Nanobody recognition of the flagellar assembly factor FliW

The target was the flagellar assembly factor FliW from Treponema sp.

Target sequence: MSEQSEIFEKKLLIEKGLLGFETITNYSLTHADLEPFMWLKAEGEKNLAFLVVDPFILFSDYEIDVDDNSLSEIDIKNPSDVVVLTILTVSKTGEEPTANLQGPVIVNKNNNKAIQVVLSDPRWMTKHSITNQLETRGA

Starting nanobody, numbered sequentially along the chain: QVQLQESGGGLVQPGGSLRLSCAASGSISKIYSVGWYRQAPGKQRELVAAIYAFDYTSYADSVKGRFTISRDNAKNTVYLQMNSLKPEDTAVYYCTAIGGRNFRRYWGQGTQVTVSS

All structures and binding outcomes described here were predicted from models of the complex, not measured.

The first round applied S29G+R105I to the starting nanobody, which served as the baseline. Ser29 in CDR1 had made a backbone hydrogen bond to target Ser80, and Arg105 in CDR3 had hydrogen-bonded to the backbone of target Phe56 and Ser60. The pair was predicted to diminish binding sharply and was discarded. No reliable bound arrangement emerged. Isoleucine cannot donate side-chain hydrogen bonds and glycine may have loosened CDR1, so either could have been responsible.

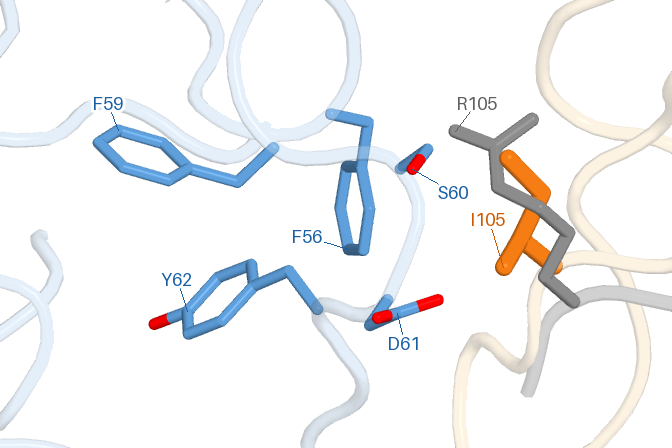
R105I near target Phe56 and Ser60, with the old side chain in gray, the new one in orange and target residues in blue. Only one of the repeated predictions is pictured each time, with dashes for its possible hydrogen bonds; the description keeps to bonds found in a majority of the models.

Next came A53M in CDR2, where alanine had rested against target Val83. Predicted binding stayed about level, and the baseline stood. Methionine reached target Met38, Asp54 and Leu85 as well, while the nanobody's Ser29 lost its hydrogen bond. There was apparently room for a longer side chain, but little net reward for filling it.

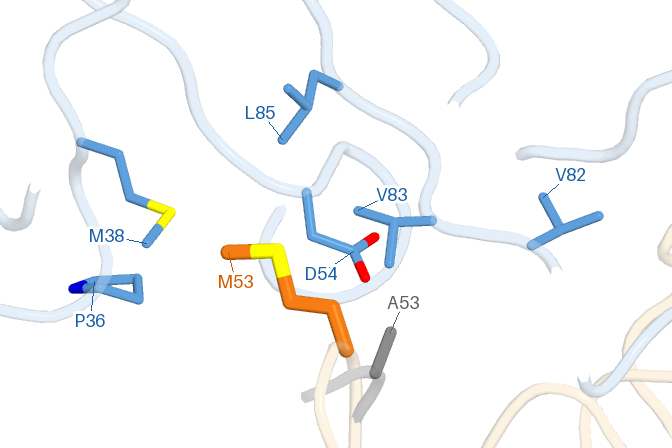
A53M among target Met38, Asp54, Val83 and Leu85.

N102W replaced a CDR3 asparagine that lay against target Asp65 and formed a backbone-to-backbone hydrogen bond with target Ile64. The variant was expected to bind much as before and was not kept. Tryptophan still touched Asp65 but lacked the backbone bond, suggesting that the bond was dispensable or that the large ring compensated.

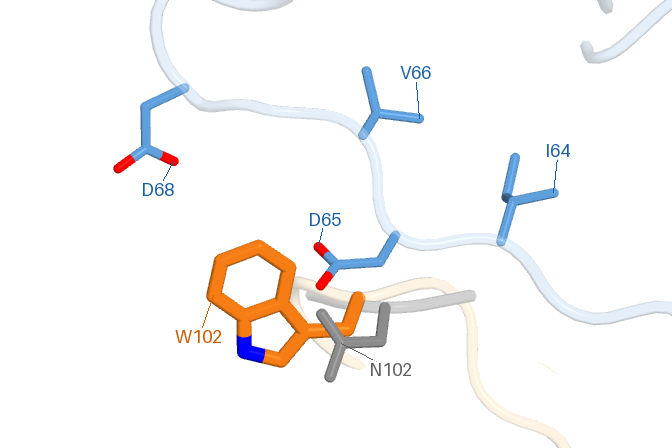
N102W beside target Ile64 and Asp65.

Y52N+F103L removed aromatic rings from CDR2 and CDR3. Tyr52 had packed against target Phe56 and Ile57, and Phe103 against target Ile64, Pro79 and Val82. This design was expected to be a weaker binder and was dropped. Asn52 only grazed target Asp54, and Leu103 no longer reached Pro79. Reduced nonpolar contact was a plausible cause, though the cost could not be assigned to either change.

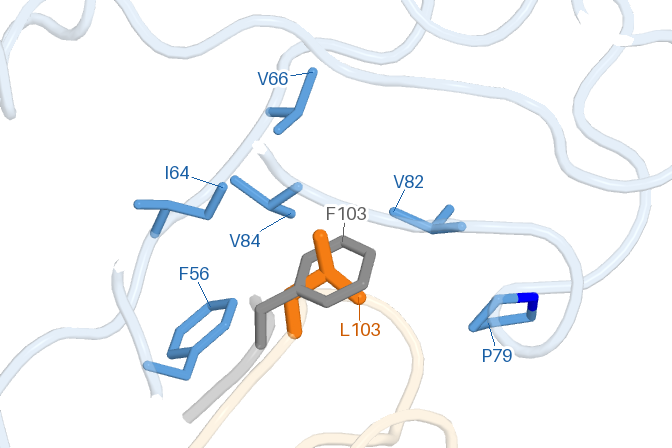
F103L facing target Ile64, Pro79 and Val82.

The fifth round, Y52H+N102K, revisited the tyrosine on target Phe56 and Ile57 and the asparagine on target Ile64 and Asp65. No appreciable shift in binding was predicted, so the baseline remained. His52 held on to Ile57 alone, and Lys102 kept both the backbone bond and the contact with Asp65. Main-chain bonds can survive a side-chain swap, which may have helped position 102 accept lysine.

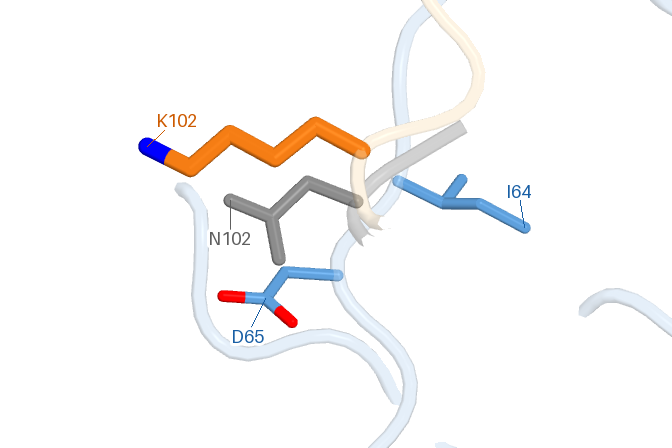
N102K next to target Ile64 and Asp65.

In CDR3, I98P+G100I altered an isoleucine that leaned on target Phe56 and a glycine that just brushed target Pro79. The changes were predicted to diminish binding and were set aside. Ile100 gained packing against Pro79, but the nanobody's Phe103 lost it, and Pro98 found no lasting partner. Both substitutions also restrict the backbone, so they may have reshaped the loop.

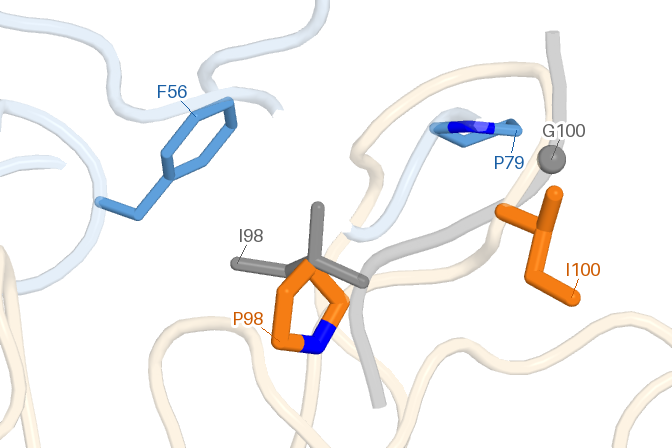
I98P+G100I with target Phe56 and Pro79.

F54P changed a CDR2 phenylalanine that lay among target Phe8, Lys10, Leu29, Val83 and Lys109. A weaker binder was expected, and the phenylalanine stayed. Proline retained only Val83. The aromatic ring had probably suited this patch by covering both the hydrophobic residues and the aliphatic stems of the lysines, although proline's rigid backbone could have added to the loss.

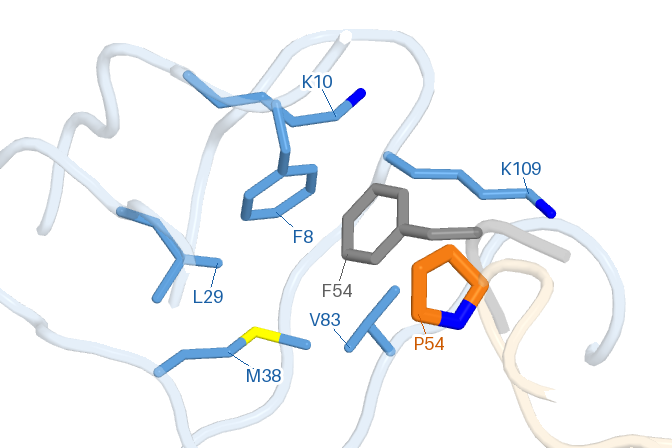
F54P amid target Phe8, Lys10, Leu29, Val83 and Lys109.

F103R put a charged residue in place of the ring on target Ile64, Pro79 and Val82. Binding was predicted to be essentially unchanged, and the baseline held. Arginine preserved those contacts and hydrogen-bonded to the backbone of Pro79 and Val82, while some contacts elsewhere slipped. Its long stem seemed able to stand in for the ring, so reach may have mattered more here than aromaticity.

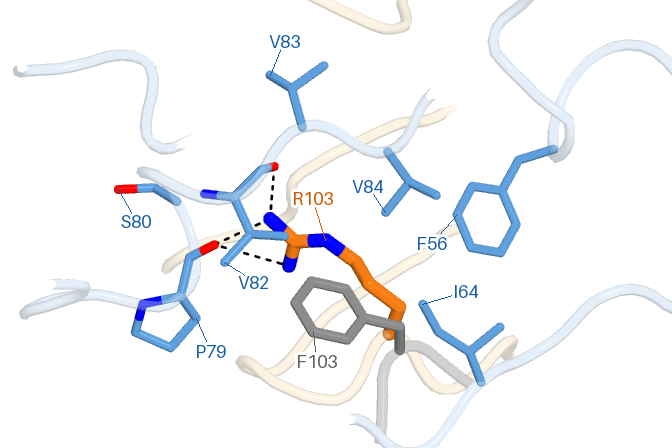
F103R against target Ile64, Pro79 and Val82.

Round nine combined Y32V+F54K. Tyr32 in CDR1 had packed against target Asp54, Phe56, Val82, Val83 and Val84, hydrogen-bonding to Asp54 and the Val84 backbone, while Phe54 had occupied the patch between target Phe8 and Lys109. The result was expected to be a far weaker binder and was discarded. The model gave no dependable pose. Valine lacks tyrosine's reach and hydroxyl, and lysine would bring positive charge near target lysines, so either or both may have hurt.

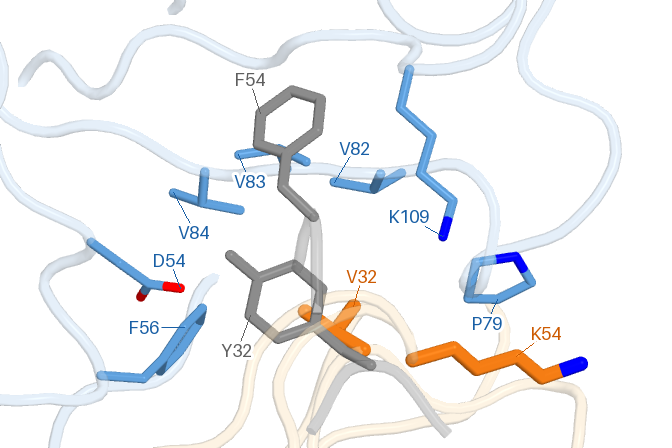
Y32V+F54K near target Asp54, Phe56, Val83, Val84 and Lys109.

Y52G+R105F took away the tyrosine on target Phe56 and Ile57 and the arginine bonded to the backbone of target Phe56 and Ser60. Together they were predicted to diminish binding, leaving the baseline in place. Gly52 scarcely met target Asp54, and Phe105 lay against Phe56 and Ser60 without hydrogen-bonding. Packing may have been a poor substitute for arginine's polar bonds, but glycine's flexibility could also have contributed.

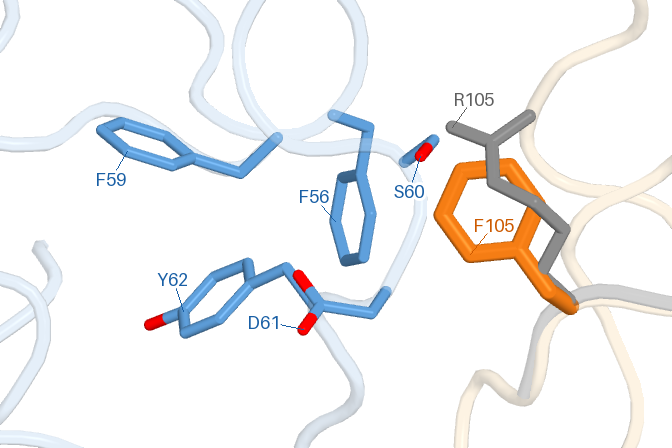
R105F beside target Phe56 and Ser60.

Y56R exchanged a CDR2 tyrosine that had rested on target Pro36 and Ile57. It was predicted to boost binding and became the new baseline. Arginine packed against target His31 and hydrogen-bonded to it. Nearby, the nanobody's Tyr52 picked up target Pro36 and Asp54, and its Ala53 formed a backbone hydrogen bond to that aspartate. The gain probably reflected both the new polar contact and a resettling of CDR2.

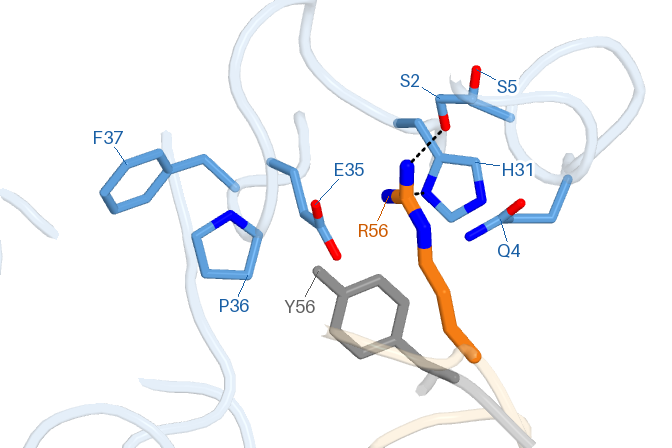
Y56R near target His31, Glu35 and Pro36.

On this baseline, Y52A trimmed the tyrosine that now touched target Pro36, Asp54 and Ile57. Expected binding hardly moved, and the change was not adopted. Alanine contacted only Asp54, and the nanobody's Arg56 lost its hydrogen bond to target His31. The contacts did not explain this tolerance, but it cautioned against blaming the earlier paired losses simply on the missing Tyr52 ring.

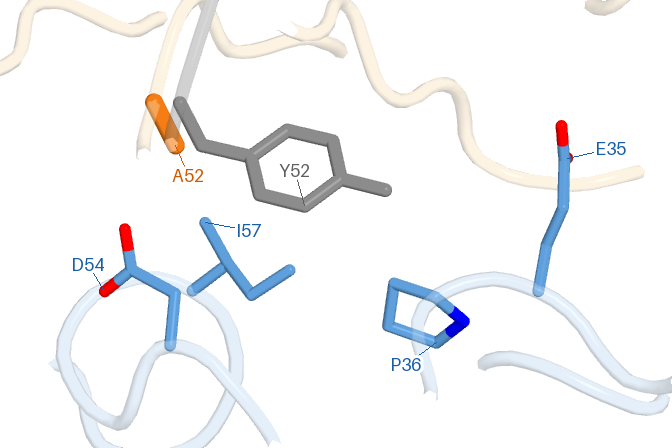
Y52A with target Pro36, Asp54 and Ile57.

A53N replaced the alanine that now lay against target Asp54 and bonded to it through the backbone. This variant was expected to be neither stronger nor weaker, so alanine stayed. Asparagine packed against target Asp54 and Val83, while the backbone bond and the hydrogen bond from nanobody Arg56 to target His31 disappeared. As with methionine, a larger residue seemed to trade one contact for another.

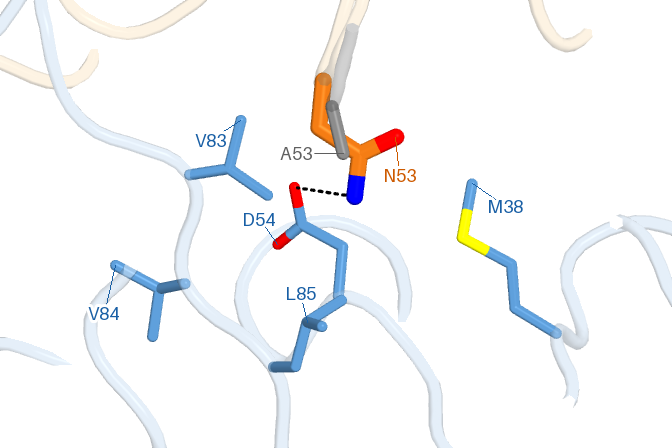
A53N beside target Asp54 and Val83.

In CDR1, S29Q+K30D changed the serine bonded to target Ser80 and a lysine that only skimmed target Asn78, Pro79 and Ser80. The pair was expected to give a stronger binder and joined Y56R in the baseline. Gln29 packed against Asn78 and engaged Ser80 through backbone hydrogen bonding, now including a bond between the main chains, whereas Asp30 hardly touched Pro79. A closer fit to this stretch may have helped, although the changes were not tested separately.

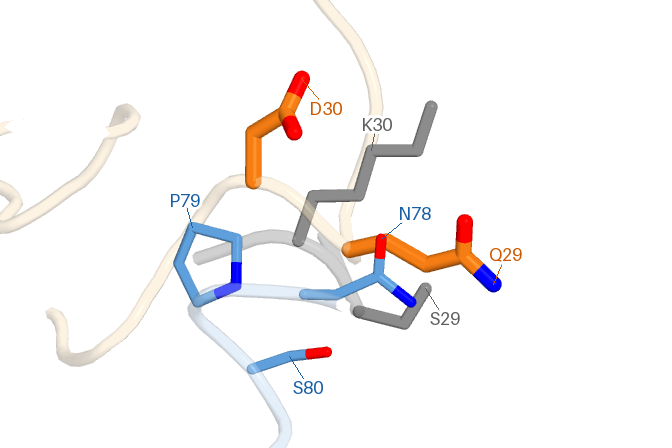
S29Q+K30D alongside target Asn78, Pro79 and Ser80.

T57P+S58Y followed in CDR2, where Thr57 had made only glancing contact with target Glu35 and Ser58 had hydrogen-bonded to target Glu35 and Arg137. These changes were predicted to boost binding, and both were carried forward. Tyr58 packed against target Glu35 and Pro36 while keeping a hydrogen bond to Arg137. Salt bridges also appeared from nanobody Asp55 to target Lys109 and from nanobody Arg56 to target Glu35. Pro57 had no persistent target contact but may have stiffened the loop as tyrosine added surface.

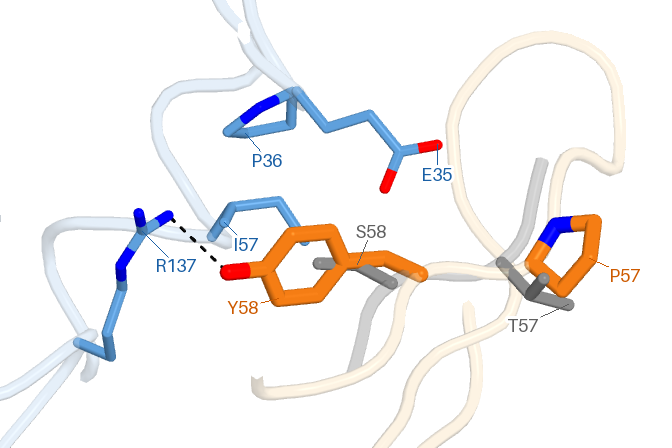
T57P+S58Y near target Glu35, Pro36 and Arg137.

Y32E+Y52V replaced the CDR1 tyrosine bonded to target Asp54 and Val84 within their largely nonpolar surroundings, along with the CDR2 tyrosine then touching target Pro36 and Ile57. A large drop in binding was predicted, and the baseline was retained. Glu32 touched only target Val82, Val52 kept Ile57, and the nanobody's Arg101 lost its bonds to target Asp65 and Val66. Since alanine had been tolerated at 52, the likelier cause was Glu32, which gave up tyrosine's interactions and placed negative charge near Asp54.

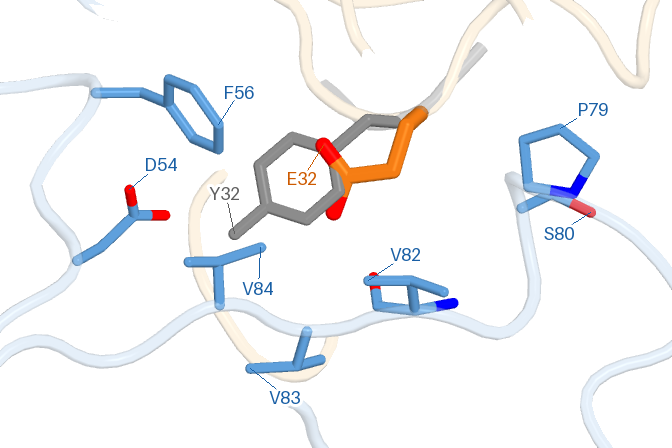
Y32E facing target Asp54, Phe56, Val82, Val83 and Val84.

The best design overall carried S29Q+K30D+Y56R+T57P+S58Y. It was expected to be a far stronger binder than the starting nanobody, and its interface was modeled with confidence.

Final sequence: QVQLQESGGGLVQPGGSLRLSCAASGSIQDIYSVGWYRQAPGKQRELVAAIYAFDRPYYADSVKGRFTISRDNAKNTVYLQMNSLKPEDTAVYYCTAIGGRNFRRYWGQGTQVTVSS

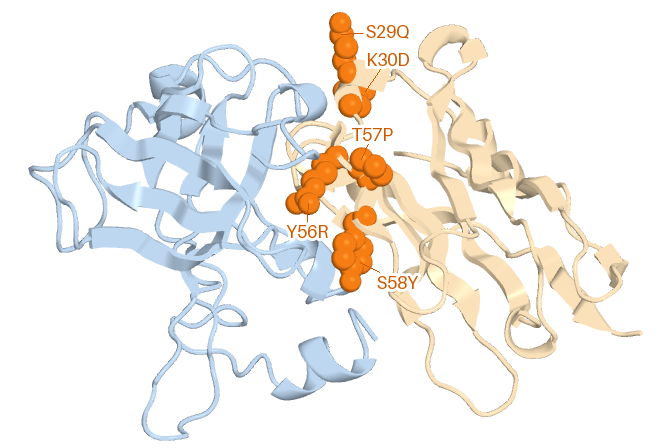
The final complex, with the target in pale blue, the nanobody in pale orange and side chains that differ from the start as orange spheres.

For FliW, the predictions favored aromatic anchors surrounded by polar contacts. These were a tyrosine at nanobody position 32, combining packing with hydrogen bonds to target Asp54 and Val84, and a phenylalanine at 54 on the patch around target Phe8, Leu29 and Val83. Around them, the models preferred arginine at 56 toward target His31 and Glu35, Pro57 with Tyr58 toward target Pro36 and Arg137, and Gln29 with Asp30 beside target Asn78 and Ser80. In CDR3, the favored design kept Ile98 on target Phe56, Arg101 and Arg104 opposite the acidic target residues Glu63, Asp65 and Asp68, and Arg105 bonded to the target backbone. Position 103 accepted phenylalanine or arginine, both long enough to reach target Pro79.

Positions 52, 53 and 102 tolerated some variety without predicted gain. The predictions argued against proline at 54 and, on the evidence of paired changes only, against small or acidic residues at 32, nonpolar replacements for Arg105, and proline at 98 together with isoleucine at 100.